The target is a protein from Mycobacteriales, or possibly one domain of it, in the polyketide cyclase/dehydrase and lipid transport family.

Target sequence: MERLPYIDEHAIAIHASPDDTWSALLRKTCRDPADPTTVPVGFKLEEATAPRRLALKGRHLFAIYRLVFELDPEPHGVRLRALTFAAFPGLRGRMYRALVIGSGGHRVVVRRMLRRVAAQVASPYSHSRQGRRP

Its site is a largely hydrophobic helical surface flanked by arginines, beside a strand and loop. The binder is an antibody Fv.

Starting design: VH: EVQLVQSGAEVKKPGSSVKVSCKASGGYSGNLVISWVRQAPGQGLEWMGVIIPSYDLINYAQKFQGRVTITADESTSTAYMELSSLRSEDTAVYYCARLSKYHIFNLVLDYWGQGTLVTVSS VL: NFMLTQPHSVSESPGKTVTISCTRSSGSIRDSPVQWYQQRPGSAPTTVIYDAFDRPSGVPDRFSGSIDSSSNSASLTISGLKTEDEADYYCQSIDSDEFDYVFGGGTKLTVL

In silico complex, binder last:
Amino acid sequence: MERLPYIDEHAIAIHASPDDTWSALLRKTCRDPADPTTVPVGFKLEEATAPRRLALKGRHLFAIYRLVFELDPEPHGVRLRALTFAAFPGLRGRMYRALVIGSGGHRVVVRRMLRRVAAQVASPYSHSRQGRRP
Amino acid sequence: EVQLVQSGAEVKKPGSSVKVSCKASGGYSGNLVISWVRQAPGQGLEWMGVIIPSYDLINYAQKFQGRVTITADESTSTAYMELSSLRSEDTAVYYCARLSKYHIFNLVLDYWGQGTLVTVSS
Amino acid sequence: NFMLTQPHSVSESPGKTVTISCTRSSGSIRDSPVQWYQQRPGSAPTTVIYDAFDRPSGVPDRFSGSIDSSSNSASLTISGLKTEDEADYYCQSIDSDEFDYVFGGGTKLTVL
């Protein structure tokens, strides 16, 4: 299933360095933030190219998917993008697609994830204490 | 907040049918998706089926295939579960349950009705 | 088509820690999400853990979940037990070949 249908893309602007955003992304996606292979149950790590790209793939219930996070440097921070590719095989897949995509639930969950990463960057982790400039 | 309010308790004879209603109300009135779960006295939870009315999709648990009919009326945000050919073993509390947007990928049953006791006795 | 097996009952004293297991009979426990529900007498179930590890908003962090692939099981751990934790606990997963919810048999937690 190498070529999965494109579903959507969501993005958020983050006022932080690419390295700090990358660390926050791992804290929100991995069980051990220091080890990107500790992805959530049902995922396999496809790529972790710090601090630019994190790609997860796998099967979750009735979907086969790729979830790709890209960090695009900007003059005042990072644009964090989440790209979703998925297939929903068979009748059970069509039911699952209706529940997840058709309901708008996928959009809600992905946007919440992006906001959680942004909130994590605001943590008193060393960037906030070390990188502050009045 | 989504609320699920079910019809009242019923006493039925063996061989008859029962139809339980579940009205969804509260802040979110989008896609009506209702599962039905039952629980016999002192026993565990047992999933019966789900309806997704906007996509005309229904799925029944194999154990209940042929005896359960799940329907919905989107205009009133109400789902119905009808169980036919009742037996004493069908005595249970019947719950309707609904998914939350936040946990949708995992199909988590986050919202439950208060339950409807159906007693089947001769 | 698999079953989820839980201990029938567990008990422990207030302040202590309890772990409730949920063992999948066939296929991998990692194949589908595992949810944990708490049910108090006379009430509908409520979610305490979803996706094996995660807490819904409002659930205390003394509730945690885990997976053990070698025993093909999920576990619910409750630390700092309180008398209000006395309830029935159900694990639940999804049959990935069917669109079917599979519940464990339930575990009665007694806090003595």

The helical surface runs from Arg92 to Arg112, with His60, Leu61 and Phe62 alongside. Target residues have no prefix, while H: and L: mark the binder's heavy and light chains, each numbered sequentially. All structures and outcomes here are computed predictions, not laboratory measurements. Each variant is compared with the working design, initially the starting one.

Problem: H:Lys101 in CDR-H3 rests against Val108, and L:Asp54 in CDR-L2 forms a salt bridge with Arg31. What follows from H:Lys101→Trp with L:Asp54→Trp?

Solution: The pair is predicted to be severely damaging and is dropped. The model cannot place the binder reliably. Bulky rings or the loss of the charge pair could be responsible.

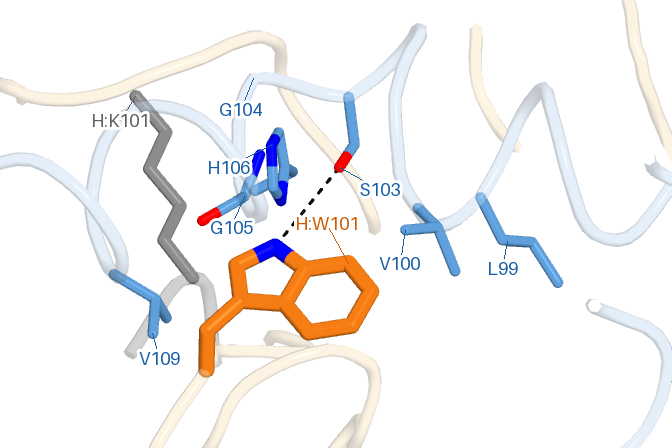
H:Lys101→Trp is shown near Ser103, Gly105 and Val109, with the old side chain gray, the new one orange and target residues blue. The close-ups each come from a single predicted structure, whose polar contacts are dashed; the text goes by what most predictions agree on, which may be fewer bonds.

Problem: L:Ser96 in CDR-L3 only grazes Leu61 and Phe62. How does L:Ser96→Thr fare?

Solution: This variant is more likely to bind, by the model, and becomes the working design. Threonine packs against both residues, its extra methyl probably filling space beside the hydrophobic loop. Elsewhere, H:Ile52 gains contact with Ala98, and H:Leu57 with Arg94.

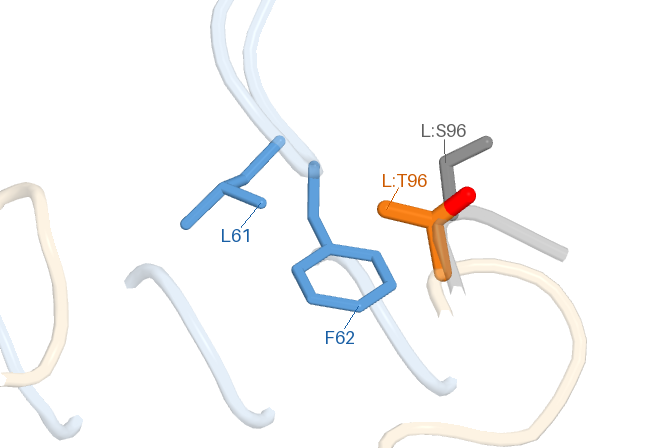
L:Ser96→Thr is shown beside Leu61 and Phe62.

Problem: H:Tyr102 in CDR-H3 lies against Val108 and Arg112, while L:Phe99 in CDR-L3 nestles among Phe62, Arg92, Met95, Tyr96 and Leu99. What do H:Tyr102→Phe and L:Phe99→Glu do together?

Solution: Binding becomes far less likely, by the model, and neither is kept. No dependable arrangement emerges. Putting a carboxylate in a hydrophobic cluster seems a likelier cause than removing a hydroxyl, though the two are not separated.

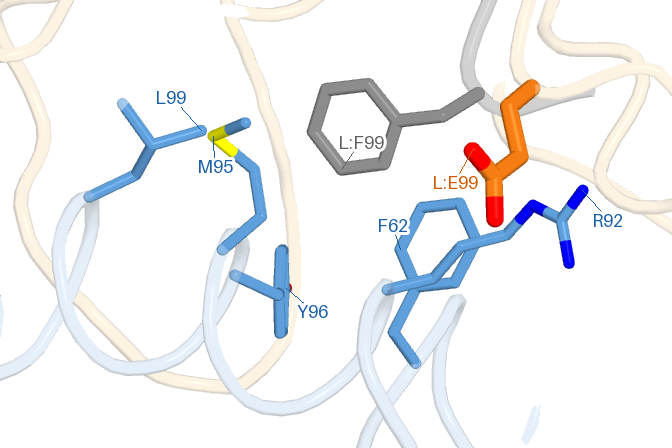
L:Phe99→Glu is overlaid on the earlier design's pose, among Phe62, Met95 and Leu99.

Problem: L:Asp51 and L:Phe53 in CDR-L2 make no consistent target contact. What happens with L:Asp51→Tyr and L:Phe53→Asp?

Solution: The pair is predicted to be tolerated, without gain, so the working design stands. The tyrosine just brushes Val41 and His60, and the aspartate finds no lasting partner, suggesting that both positions are peripheral.

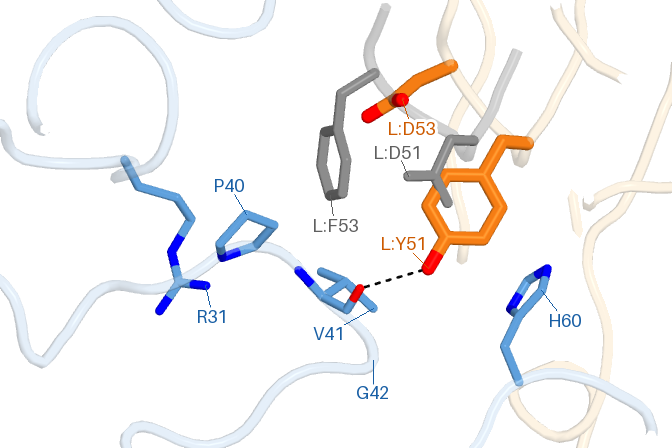
L:Asp51→Tyr and L:Phe53→Asp appear with Arg31, Val41 and His60.

Problem: H:Tyr55 in CDR-H2 covers Ala98 and Gly102, and H:Ile104 in CDR-H3 meets Leu99, Val100 and Gly105. What comes of H:Tyr55→Glu with H:Ile104→Val?

Solution: Predicted to be advantageous, both substitutions are carried forward. The glutamate retains Ala98, the valine retains Val100 and Gly105, and H:Leu57 loses Arg94. Shedding contacts does not explain a gain. Valine may fit the helix more comfortably, or an acid may suit this arginine-rich target.

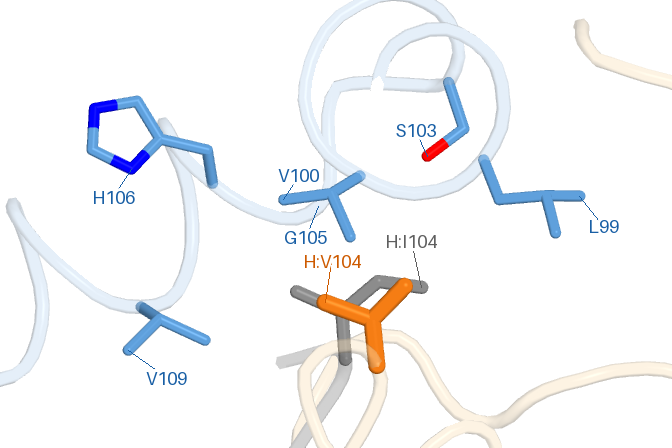
H:Ile104→Val is shown against Leu99, Val100 and Gly105.

Problem: H:Asn31 in CDR-H1 hydrogen-bonds to the Gly102 backbone and touches Ser103, while H:Lys101 contacts Val108. What is the effect of H:Asn31→Val and H:Lys101→Asn?

Solution: The variant is much less likely to bind, by the model, and is set aside. Valine keeps Ser103 but lacks the hydrogen bond, and asparagine meets Gly105 instead of Val108. H:Tyr102 loses Val108 and Arg112, and H:Val104 loses Val100. Either substitution might loosen the heavy chain's hold on the helix.

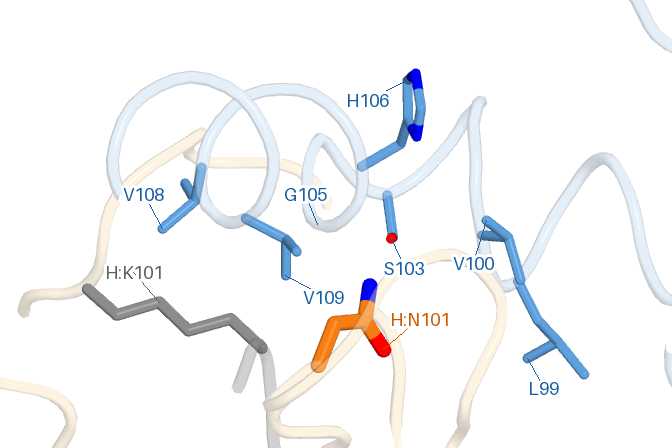
H:Lys101→Asn appears near Gly105 and Val108.

Problem: H:Tyr28 in CDR-H1 skims Ser103, and L:Ser32 in CDR-L1 skims Leu61. How do H:Tyr28→Arg and L:Ser32→Arg perform?

Solution: They are predicted to be damaging and are discarded. H:Arg28 has no stable contact, and L:Arg32 still only skims Leu61. The contacts reveal little, but added positive charge may be unwelcome near the target's arginines.

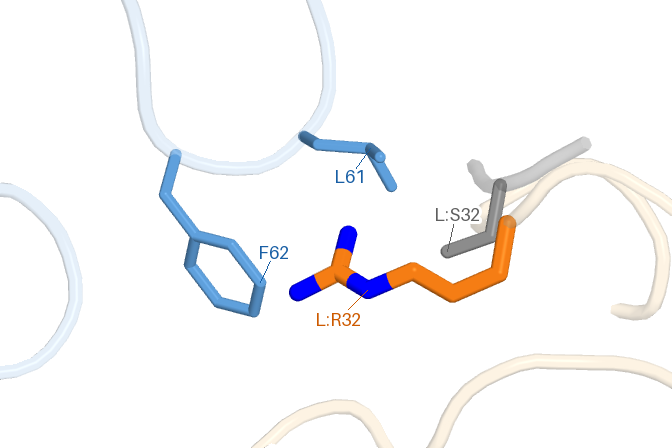
L:Ser32→Arg is drawn with Leu61 and Phe62.

Problem: H:Phe105 in CDR-H3 packs against Val100, His106 and Val109, its backbone hydrogen-bonding to His60 and Tyr96. L:Asp51 has no regular partner. What results from H:Phe105→Thr with L:Asp51→Met?

Solution: The model makes binding far less likely, and the working design stays. Threonine preserves the backbone bonds and Val100 but loses His106 and Val109. Methionine reaches His60, and among other shifts H:Lys101 leaves Val108. Since L:Asp51 accepts tyrosine in an earlier variant, the missing phenyl ring is the stronger suspect.

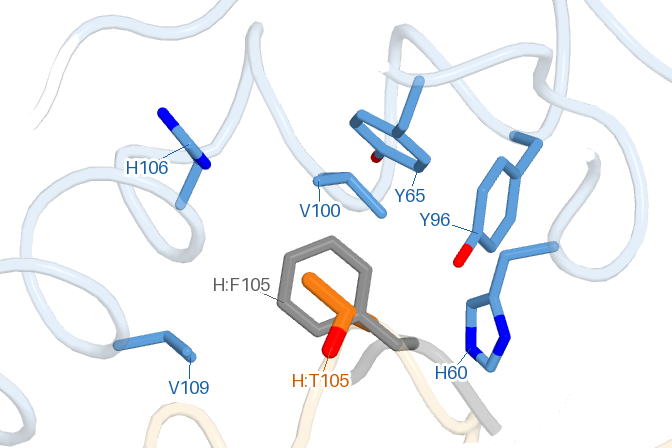
H:Phe105→Thr is shown among His60, Tyr96, Val100, His106 and Val109.

Problem: In CDR-L3, the backbone of L:Asp97 hydrogen-bonds to Arg92, which L:Glu98 touches lightly. What about L:Asp97→Tyr with L:Glu98→Ala?

Solution: This combination is predicted to be damaging and is not retained. Both contacts persist and the L:Thr96 backbone also bonds to Arg92, but L:Ile94 loses its packing against Phe62. Removing two acids plausibly weakens attraction to the arginine.

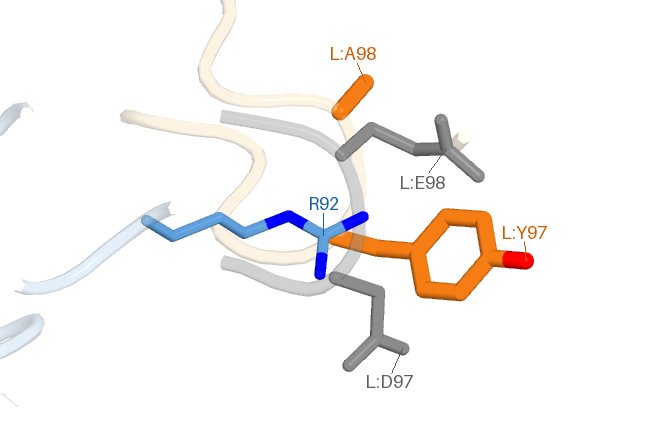
L:Asp97→Tyr and L:Glu98→Ala appear beside Arg92.

Problem: H:Leu57 in CDR-H2 sits on Met95, and H:Tyr102 on Val108 and Arg112. Where do H:Leu57→Glu and H:Tyr102→Glu lead?

Solution: Binding is more likely, by the model, making this the working design. H:Glu57 only brushes Met95 and Ala98, as H:Glu102 does Val108, Val109 and Arg112. Meanwhile H:Glu55 gains Gly102 and H:Lys101 gains Gly105. Complementary charge at the rim may outweigh the lost packing, though neither glutamate can be credited alone.

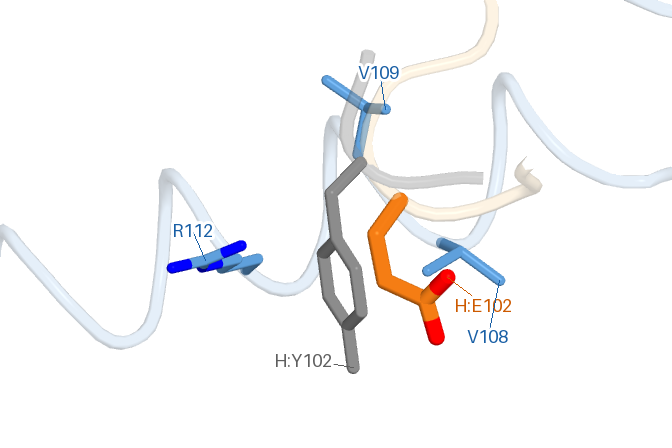
H:Tyr102→Glu is shown with Val108, Val109 and Arg112.

Problem: H:Val104 fits against Val100 and Gly105. What does H:Val104→Leu do?

Solution: The substitution is predicted to be strongly damaging, so valine stays. Leucine touches the same residues, but H:Lys101 loses Gly105 and Val108, and H:Leu107 loses Leu99. Valine and the original isoleucine both branch next to the backbone; leucine branches farther out and may push its neighbors off the helix.

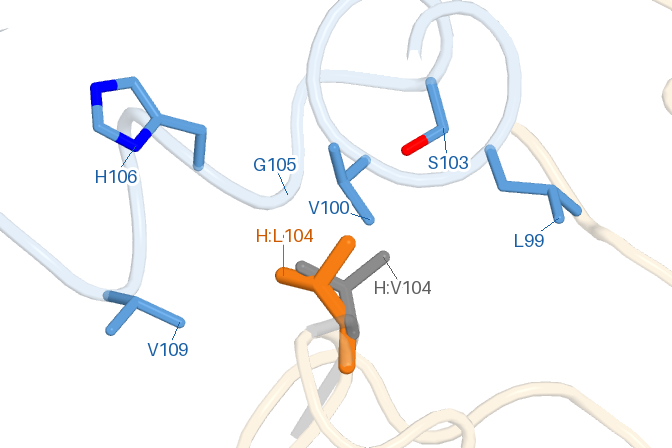
H:Val104→Leu is drawn against Val100 and Gly105.

Problem: H:Leu99 in CDR-H3 contacts the target's Leu99, and L:Ile94 in CDR-L3 now just grazes Leu61 and Phe62. How does H:Leu99→Arg with L:Ile94→Leu turn out?

Solution: Far less likely to bind, by the model, this variant is dropped. Arginine hydrogen-bonds to Ser103 and the Leu99 backbone, and L:Leu94 packs against Leu61 and Phe62. H:Asn31 gains a bond to the Ser103 backbone, while H:Lys101 loses Gly105. The new bonds may not repay the cost of burying a positive charge.

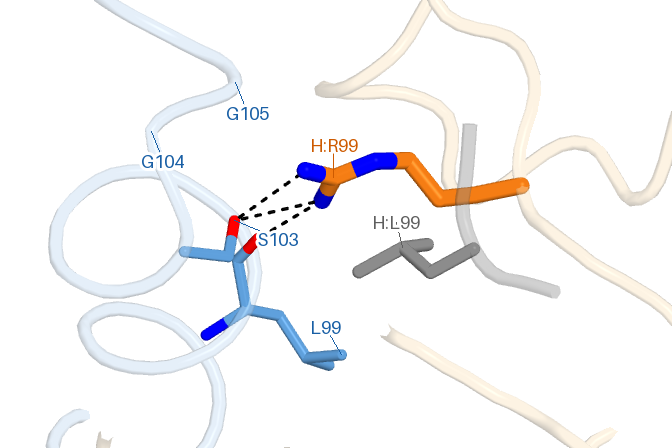
H:Leu99→Arg appears near the target's Leu99 and Ser103.

Problem: L:Thr96 now leans on Phe62. What changes with L:Thr96→Leu?

Solution: Leucine is predicted to be tolerated but no better, so threonine remains. The Phe62 contact is preserved. This position apparently benefits from more nonpolar surface than serine offers, with no further reward for leucine's bulk.

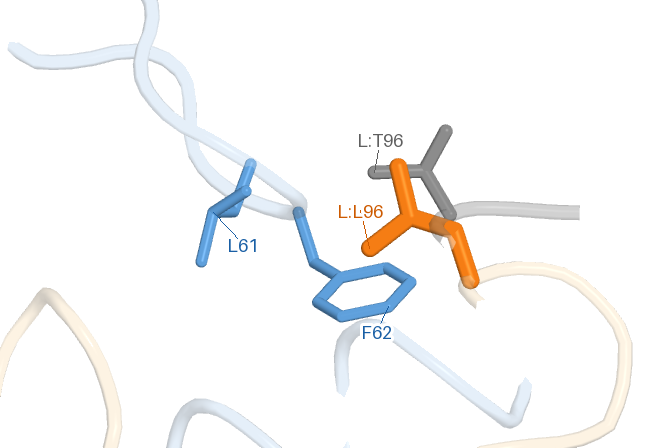
L:Thr96→Leu is shown beside Leu61 and Phe62.

Problem: H:Asn106 in CDR-H3 hydrogen-bonds to His60, and L:Phe99 contacts Phe62, Met95 and Leu99. What follows from H:Asn106→His with L:Phe99→Glu?

Solution: The pair is predicted to be highly damaging and is rejected. The binder's placement is uncertain, as in the other variant carrying L:Glu99. That points toward the lost phenylalanine and leaves the histidine's own effect unknown.

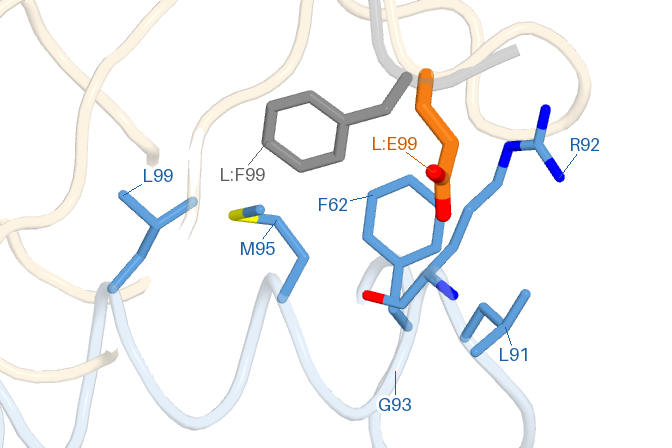
L:Phe99→Glu is overlaid on the earlier design's pose, near Phe62, Arg92 and Met95.

The best design overall carries L:Ser96→Thr, H:Tyr55→Glu, H:Ile104→Val, H:Leu57→Glu and H:Tyr102→Glu. By the model, it is far more likely to bind than the start, and its interface is confidently predicted.

Final design: VH: EVQLVQSGAEVKKPGSSVKVSCKASGGYSGNLVISWVRQAPGQGLEWMGVIIPSEDEINYAQKFQGRVTITADESTSTAYMELSSLRSEDTAVYYCARLSKEHVFNLVLDYWGQGTLVTVSS VL: NFMLTQPHSVSESPGKTVTISCTRSSGSIRDSPVQWYQQRPGSAPTTVIYDAFDRPSGVPDRFSGSIDSSSNSASLTISGLKTEDEADYYCQSIDTDEFDYVFGGGTKLTVL

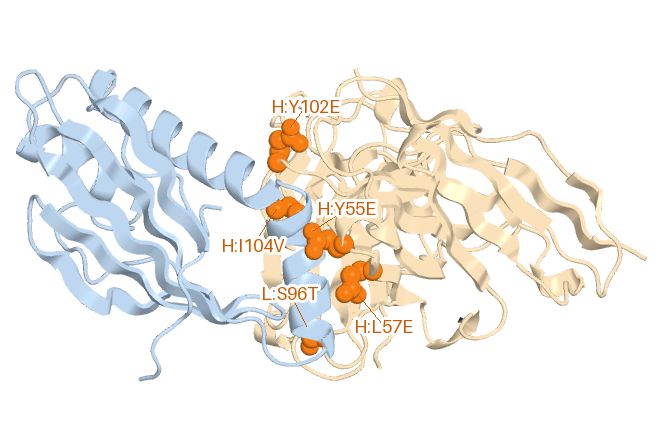
The final complex shows the target in pale blue and the binder in pale orange, with side chains that differ from the start as orange spheres.

The predictions favor a hydrophobic center with an acidic rim, although much of the evidence comes from paired substitutions. Aromatic rings appear to anchor the center: H:Phe105 against Val100, His106 and Val109, and L:Phe99 against Phe62, Met95 and Leu99. Around them, the favored design has compact, beta-branched H:Val104, nonpolar H:Leu99 and H:Leu107, long H:Lys101 reaching Val108, H:Asn106 bonding to His60, and L:Thr96, or equally a leucine, on Phe62. At the rim, it carries H:Glu55, H:Glu57, H:Glu102, L:Asp97 and L:Glu98. The predictions argue against removing either anchoring ring, putting charge into the hydrophobic center, replacing H:Val104 with leucine, adding arginines, or stripping the acids near Arg92.